Scientist: The starting design is a 67-residue minibinder, and its target is an excisionase family DNA binding protein from Deinococcus.

Target: MEDQVFNAPVFARMIAREVAQMLEQSIGDDVLTLKEAAKFMGFHPVTVAKWAADGTLPGRKIGDSWRFRRSALLDYVTSKKTATAM

Starting binder: SNEERKITEEDLREVREIYREVRKMLKRLLKELKEKGDKEDKIRKLKKAIRKIDRLFEEIVEAYKAQ

The two are predicted to dock like this:
Amino acid sequence: MEDQVFNAPVFARMIAREVAQMLEQSIGDDVLTLKEAAKFMGFHPVTVAKWAADGTLPGRKIGDSWRFRRSALLDYVTSKKTATAM
Amino acid sequence: SNEERKITEEDLREVREIYREVRKMLKRLLKELKEKGDKEDKIRKLKKAIRKIDRLFEEIVEAYKAQ
């Protein structure tokens, strides 16, 4: 339990597991529309649509509408790393 | 090397950013559930998840300070 080495990758994995468990057991793995995904992530829908279209964000286009799994959006955020030139 | 790895300032910065982003997303979901009058059980479990990630982050900060 307290034996784990804490660093960014370990923390990301621990967070992903906790959130995935909560989604699976409690609120379900909802399928979100573009508007709902944008609201959940805190970005404008145009930005989310652009990211989905270029493959940056995991989404599926069904007809003219985008669909996103909440779990996939969370996995993306927890695996995302900020690169900074120093 | 084989020595116990220390938490760097970069590690802490990355961890804090991940923590803040995930926490914000969960708080938005919590607000949505409360506004819709959703099931109290879902709200309780989401609050518990938020507290768990708060604790995980606090543990890393404390480990950073203690090294």

How does it sit?

Colleague: The structures and binding outcomes here are all computer predictions, not measurements. The binder's two helices lie against a largely nonpolar stretch of the target that includes Phe11, Ile15, Met22 and Ile27. The first helix also reaches the target's Phe40, Arg70, Leu74 and Val77.

Scientist: The first round is Y19K+M25A. True or false: predicted binding falls below that of the starting design.

Colleague: True, it is predicted to bind less well. The binder's Tyr19 rested on target Phe11, and Met25 on target Phe40, Leu74 and Val77. The variant has no reliable placement, perhaps because both swaps give up hydrophobic surface.

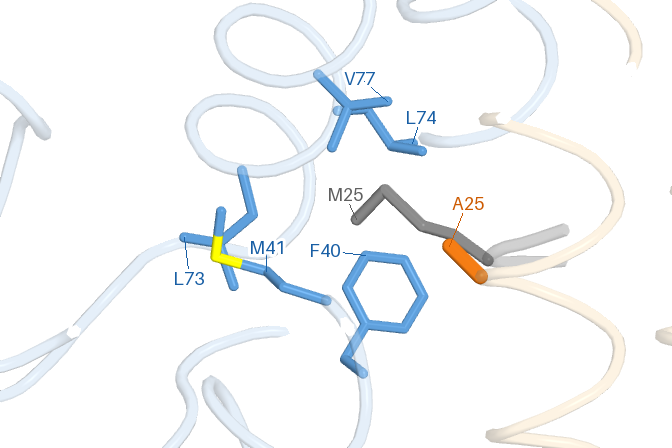
M25A beside target Phe40, Leu74 and Val77, with the old side chain gray, the new one orange and target residues blue. Dashes in these pictures mark polar contacts in a single prediction; a bond that most other predictions lack is treated as absent in the text.

Scientist: Compare I53Y+L56F with the starting design: which is predicted to bind more tightly?

Colleague: Neither; they look equivalent. Both new rings on the second helix lie against target Ile15 and Val19, but the binder's Val15 and Ile18 leave target Phe11. Gains and losses may cancel, and neither swap is kept.

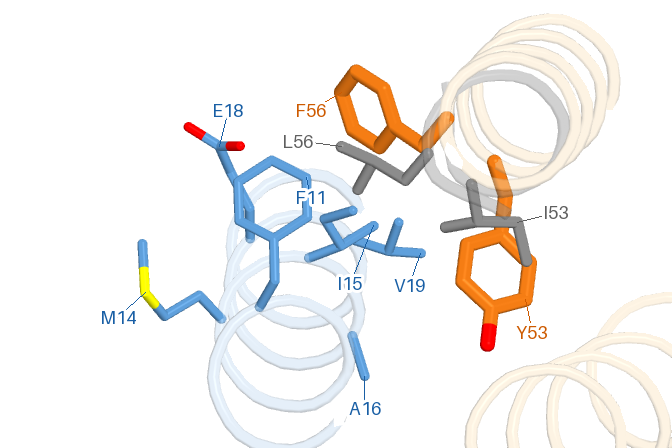
I53Y and L56F near target Met14, Ile15 and Val19.

Scientist: How does M25F+R28Q affect the computed favourability of binding?

Colleague: It goes down. The binder's Arg28 hydrogen-bonded to the backbone of target Phe40 and Met41, beside Met25's patch. No dependable pose emerges. A rigid ring may fit worse than flexible methionine, though either swap could be responsible.

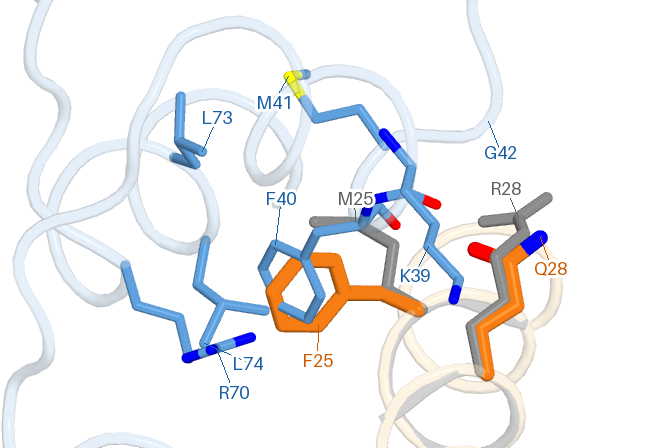
M25F and R28Q, laid onto the earlier design's pose, near target Phe40, Met41 and Leu74.

Scientist: How is predicted binding affected by M25R+L29E?

Colleague: Negatively. The binder's Met25 and Leu29 both leaned on target Phe40, and the variant's position is uncertain. Burying charges against that nonpolar surface is probably costly. The starting design still stands.

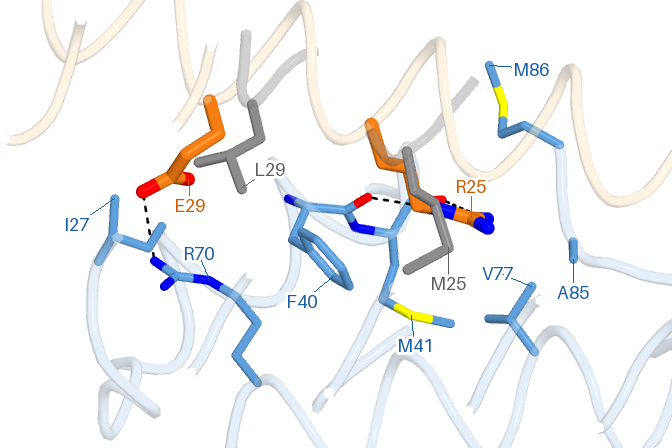
M25R and L29E near target Phe40, Arg70 and Val77.

Scientist: Would L29F help or hurt the modelled interaction?

Colleague: Help, by a lot, and it becomes the best design so far. Phenylalanine keeps leucine's contacts with target Phe40 and Arg70 and also reaches Ile27. Nearby, the binder's Met25 gains target Leu73, and Leu26 trades target Val19 for Leu74. The broader ring seems to fill this site more completely.

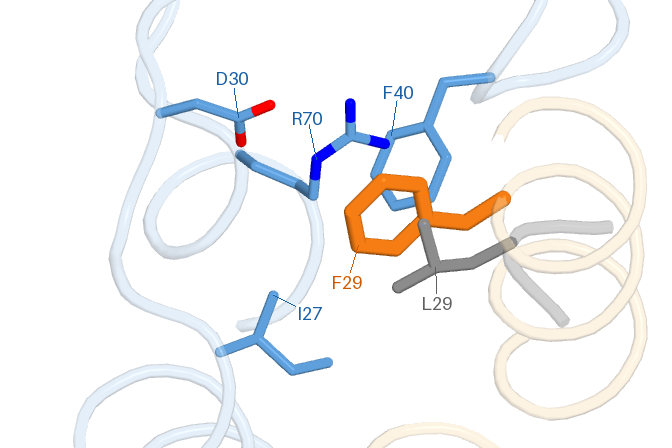
L29F among target Ile27, Phe40 and Arg70.

Scientist: True or false: with R5Y+R28P, predicted binding no longer matches the best design so far.

Colleague: True, it falls far short. The binder's Arg5 touched target Val5, and Arg28 both lay against target Phe40 and hydrogen-bonded to its backbone. The variant cannot be placed with confidence. Proline can't donate that bond and tends to break helices, so it is the likelier cause.

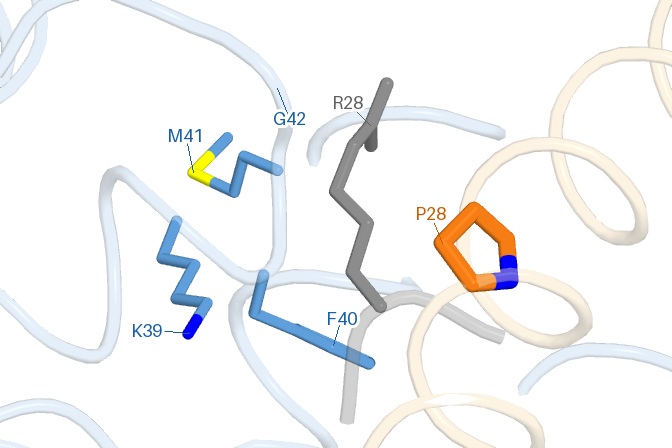
R28P beside target Lys39, Phe40 and Met41.

Scientist: Compare I7L+K42M with the best design so far: which is expected to bind more tightly?

Colleague: The best design so far, by a wide margin. The binder's Ile7 has no stable contact in that design, and leucine only grazes target Phe6 and Asn7. Met42 meets target Ile27 as Lys42 did, while the binder's Asp11 loses target Asn7. These small changes don't explain the drop.

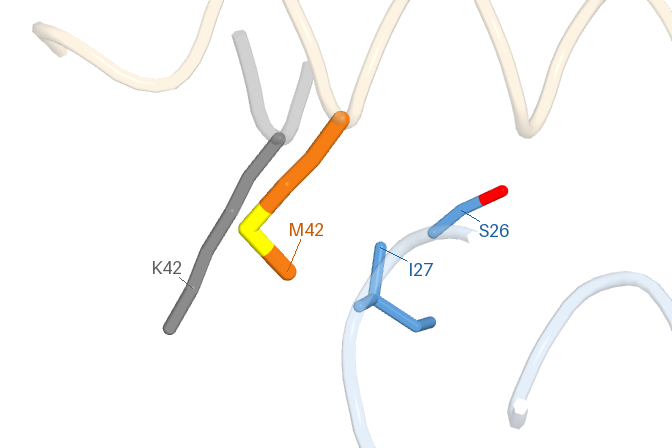
K42M near target Ser26 and Ile27.

Scientist: What does K6R+K52I do to the computed favourability of binding?

Colleague: It goes down. The binder's position 6 loses a faint contact with target Phe6. Lys52 had no lasting partner in the best design so far, and Ile52 now sits against target Glu18. A nonpolar group may suit that acid poorly, but contacts shift elsewhere too, with the binder's Ile60 leaving target Phe11.

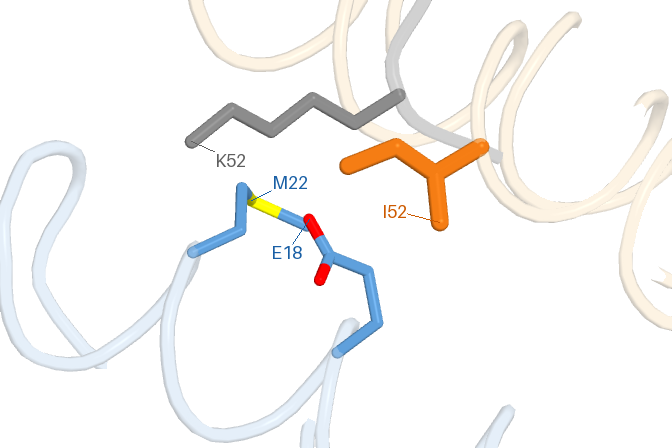
K52I near target Glu18 and Met22.

Scientist: How is predicted binding affected by E21D+F29H?

Colleague: Very negatively. The binder's Glu21 only brushed target Val77, whereas Asp21 forms a salt bridge with target Lys81. His29 keeps target Phe40 and Arg70, even hydrogen-bonding to the latter, but loses Ile27. The new polar bonds may not repay that lost nonpolar packing.

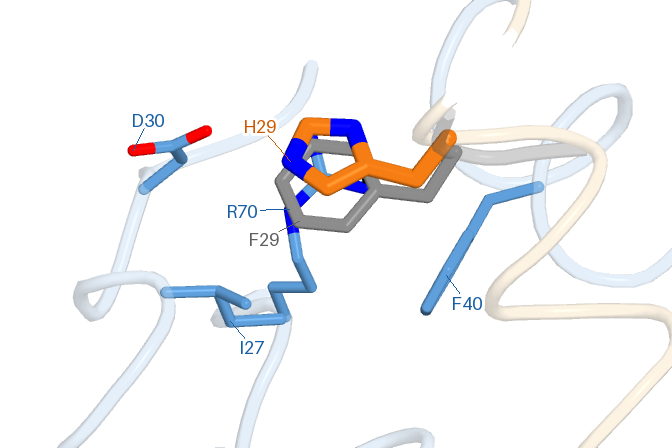
F29H among target Ile27, Phe40 and Arg70.

Scientist: Would I18L+R28N help or hurt the modelled interaction?

Colleague: Help, and both swaps carry forward. The binder's Ile18 touched target Thr78 and Lys81; Leu18 keeps Lys81 and reaches Phe11, Ala12 and Val77, bridging two target helices. Asn28 retains arginine's contacts with target Phe40 and adds a hydrogen bond to the Lys39 backbone. Either could account for the gain.

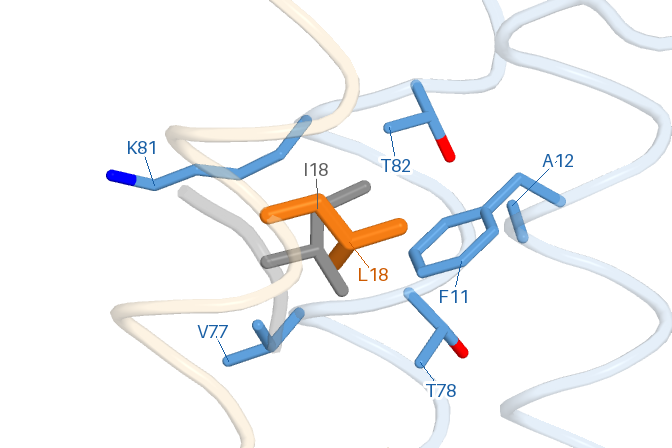
I18L near target Phe11, Ala12, Val77 and Lys81.

Scientist: True or false: with I7K+E21K, predicted binding no longer matches the best design so far.

Colleague: False; it is predicted to bind better, and both swaps stay. The binder's position 7 gives up a contact with target Phe6, while Lys21 keeps glutamate's contact with target Val77 and adds Met86. The binder also shifts: its Asp11, Glu14 and Val15 settle on target Pro9, and its Val15, Leu18 and Tyr19 leave target Phe11. That new seating may matter as much as either lysine.

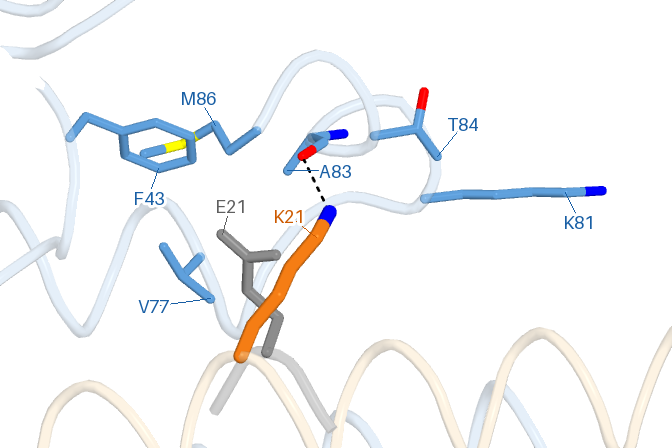
E21K near target Val77, Lys81 and Met86.

Scientist: Compare K24R with the best design so far: which is predicted to bind more tightly?

Colleague: Neither; they look alike. The binder's Lys24 just skims target Met41 and Gly42, and arginine finds no regular partner. Lys21 slips off target Val77 at no apparent cost. The swap keeps the charge at a peripheral position, and it is not adopted.

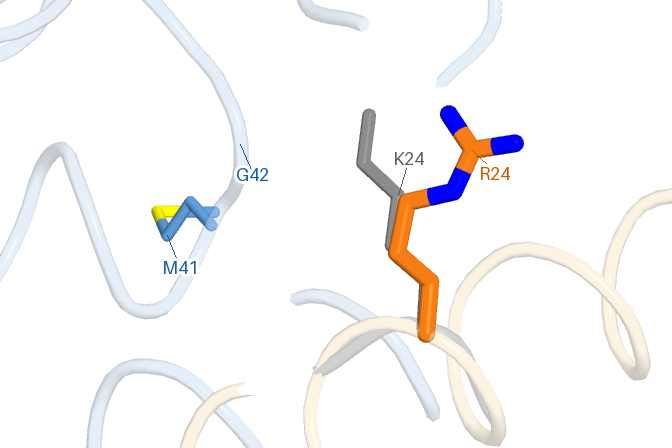
K24R near target Met41 and Gly42.

Scientist: How does E14D+K24R affect the computed favourability of binding?

Colleague: It goes down. Asp14 loses glutamate's contact with target Pro9, and the binder shifts, taking its Asp11 and Val15 off that proline too. Arg24 again holds nothing. Since K24R alone looks neutral, the shorter acid is the probable cause.

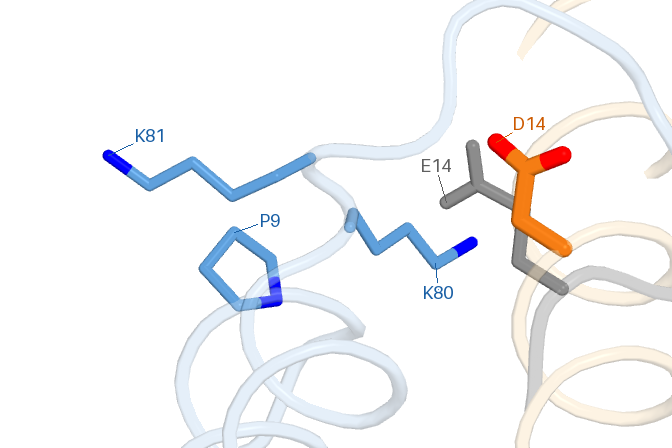
E14D near target Pro9, Lys80 and Lys81.

Scientist: How is predicted binding affected by V22A+A63F?

Colleague: Very negatively. The binder's Val22 lightly touched target Ala16, Val77 and Thr78; alanine meets Ile15 instead. Phe63 reaches target Phe6, where Ala63 had no firm contact. But the binder moves and loses its hold on target Pro9, which may outweigh those additions.

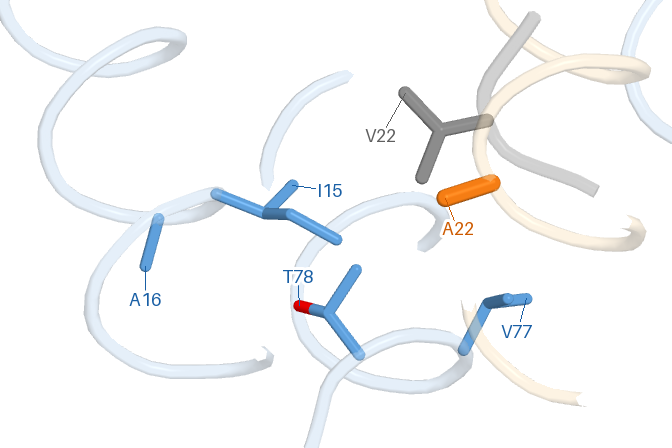
V22A near target Ile15, Ala16, Val77 and Thr78.

Scientist: Would A49I help or hurt the modelled interaction?

Colleague: Hurt, badly. Both residues rest on target Leu23, but with isoleucine the binder's Leu46 loses that leucine, Leu26 loses target Leu74, and Lys52 loses target Val19. Other contacts form, yet the bulkier, branched side chain seems to disturb a close fit.

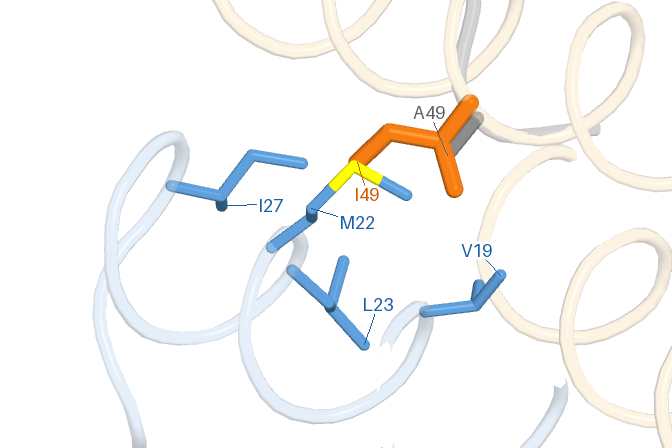
A49I near target Val19, Met22 and Leu23.

Scientist: True or false: with F29L+I60P, predicted binding no longer matches the best design so far.

Colleague: True, it is predicted to be much weaker. Back at leucine, the binder's position 29 loses target Ile27, and Glu32 loses its salt bridge with target Arg70. Pro60 keeps isoleucine's contact with target Phe11, drops Ala12 and may distort the second helix. Both swaps plausibly contribute.

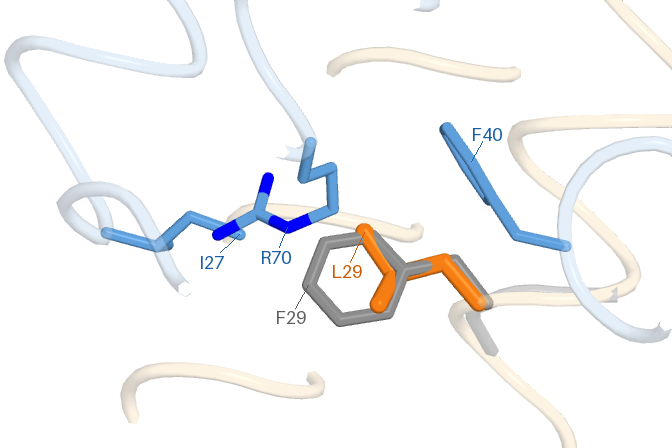
F29L among target Ile27, Phe40 and Arg70.

Scientist: Compare K6R with the best design so far: which is expected to bind more tightly?

Colleague: Neither; they come out about even, so lysine stays. Neither side chain engages the target consistently. That suggests K52I drove the earlier drop, though that round began from a different design.

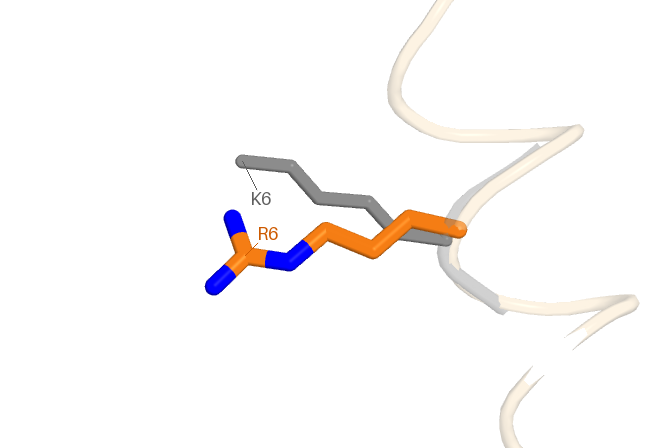
K6R, with no target residue close enough to be drawn.

Scientist: What does V15I do to the computed favourability of binding?

Colleague: It goes down. The binder's Val15 nestles against target Ala8, Pro9 and Ala12, whereas isoleucine meets Asn7, Ala8 and Phe11. The binder shifts, and its Asp11 and Glu14 also leave target Pro9. One extra carbon appears to be too much for that seating.

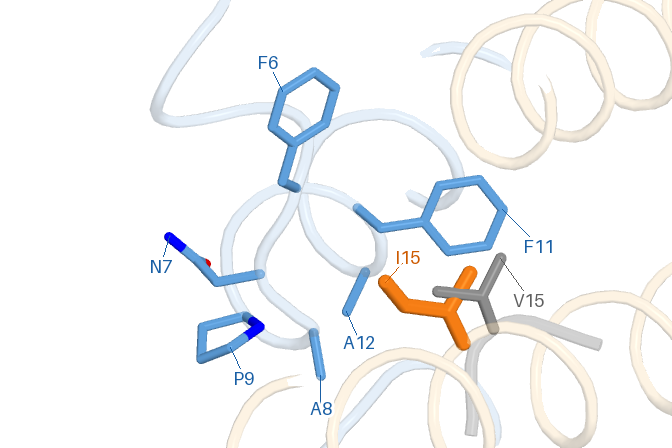
V15I near target Ala8, Pro9, Phe11 and Ala12.

Scientist: Which design is best overall?

Colleague: The one carrying I7K+I18L+E21K+R28N+L29F, which has a confidently modelled interface and is predicted to bind far better than the start.

Final binder: SNEERKKTEEDLREVRELYRKVRKMLKNFLKELKEKGDKEDKIRKLKKAIRKIDRLFEEIVEAYKAQ

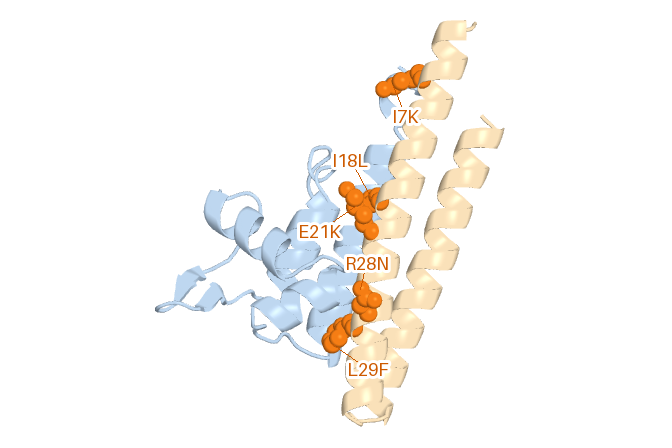
The whole final complex, with the target pale blue, the binder pale orange and side chains that differ from the start as orange spheres.

Scientist: So what does this target want from a binder?

Colleague: The predictions favor close-fitting nonpolar packing, most clearly phenylalanine at binder position 29 against target Ile27, Phe40 and Arg70. They also favor valine at 15 and the longer acid at 14 beside target Pro9, and a small residue at 49 against target Leu23. Met25 covers target Phe40, Met41, Leu73, Leu74 and Val77, and every variant replacing it fares worse, though each has a second swap. The binder's Leu46, Ile53, Leu56, Phe57 and Ile60 continue the nonpolar face along the target's helix from Phe11 to Leu23.

Supported only as pairs are Leu18 with Asn28, which hydrogen-bonds to the target backbone, and Lys7 with Lys21. Binder positions 6 and 24 accept lysine or arginine. The predictions argue against extra bulk at 15 or 49 and, less directly, against polar or charged residues at 25 or 29 and proline within either helix.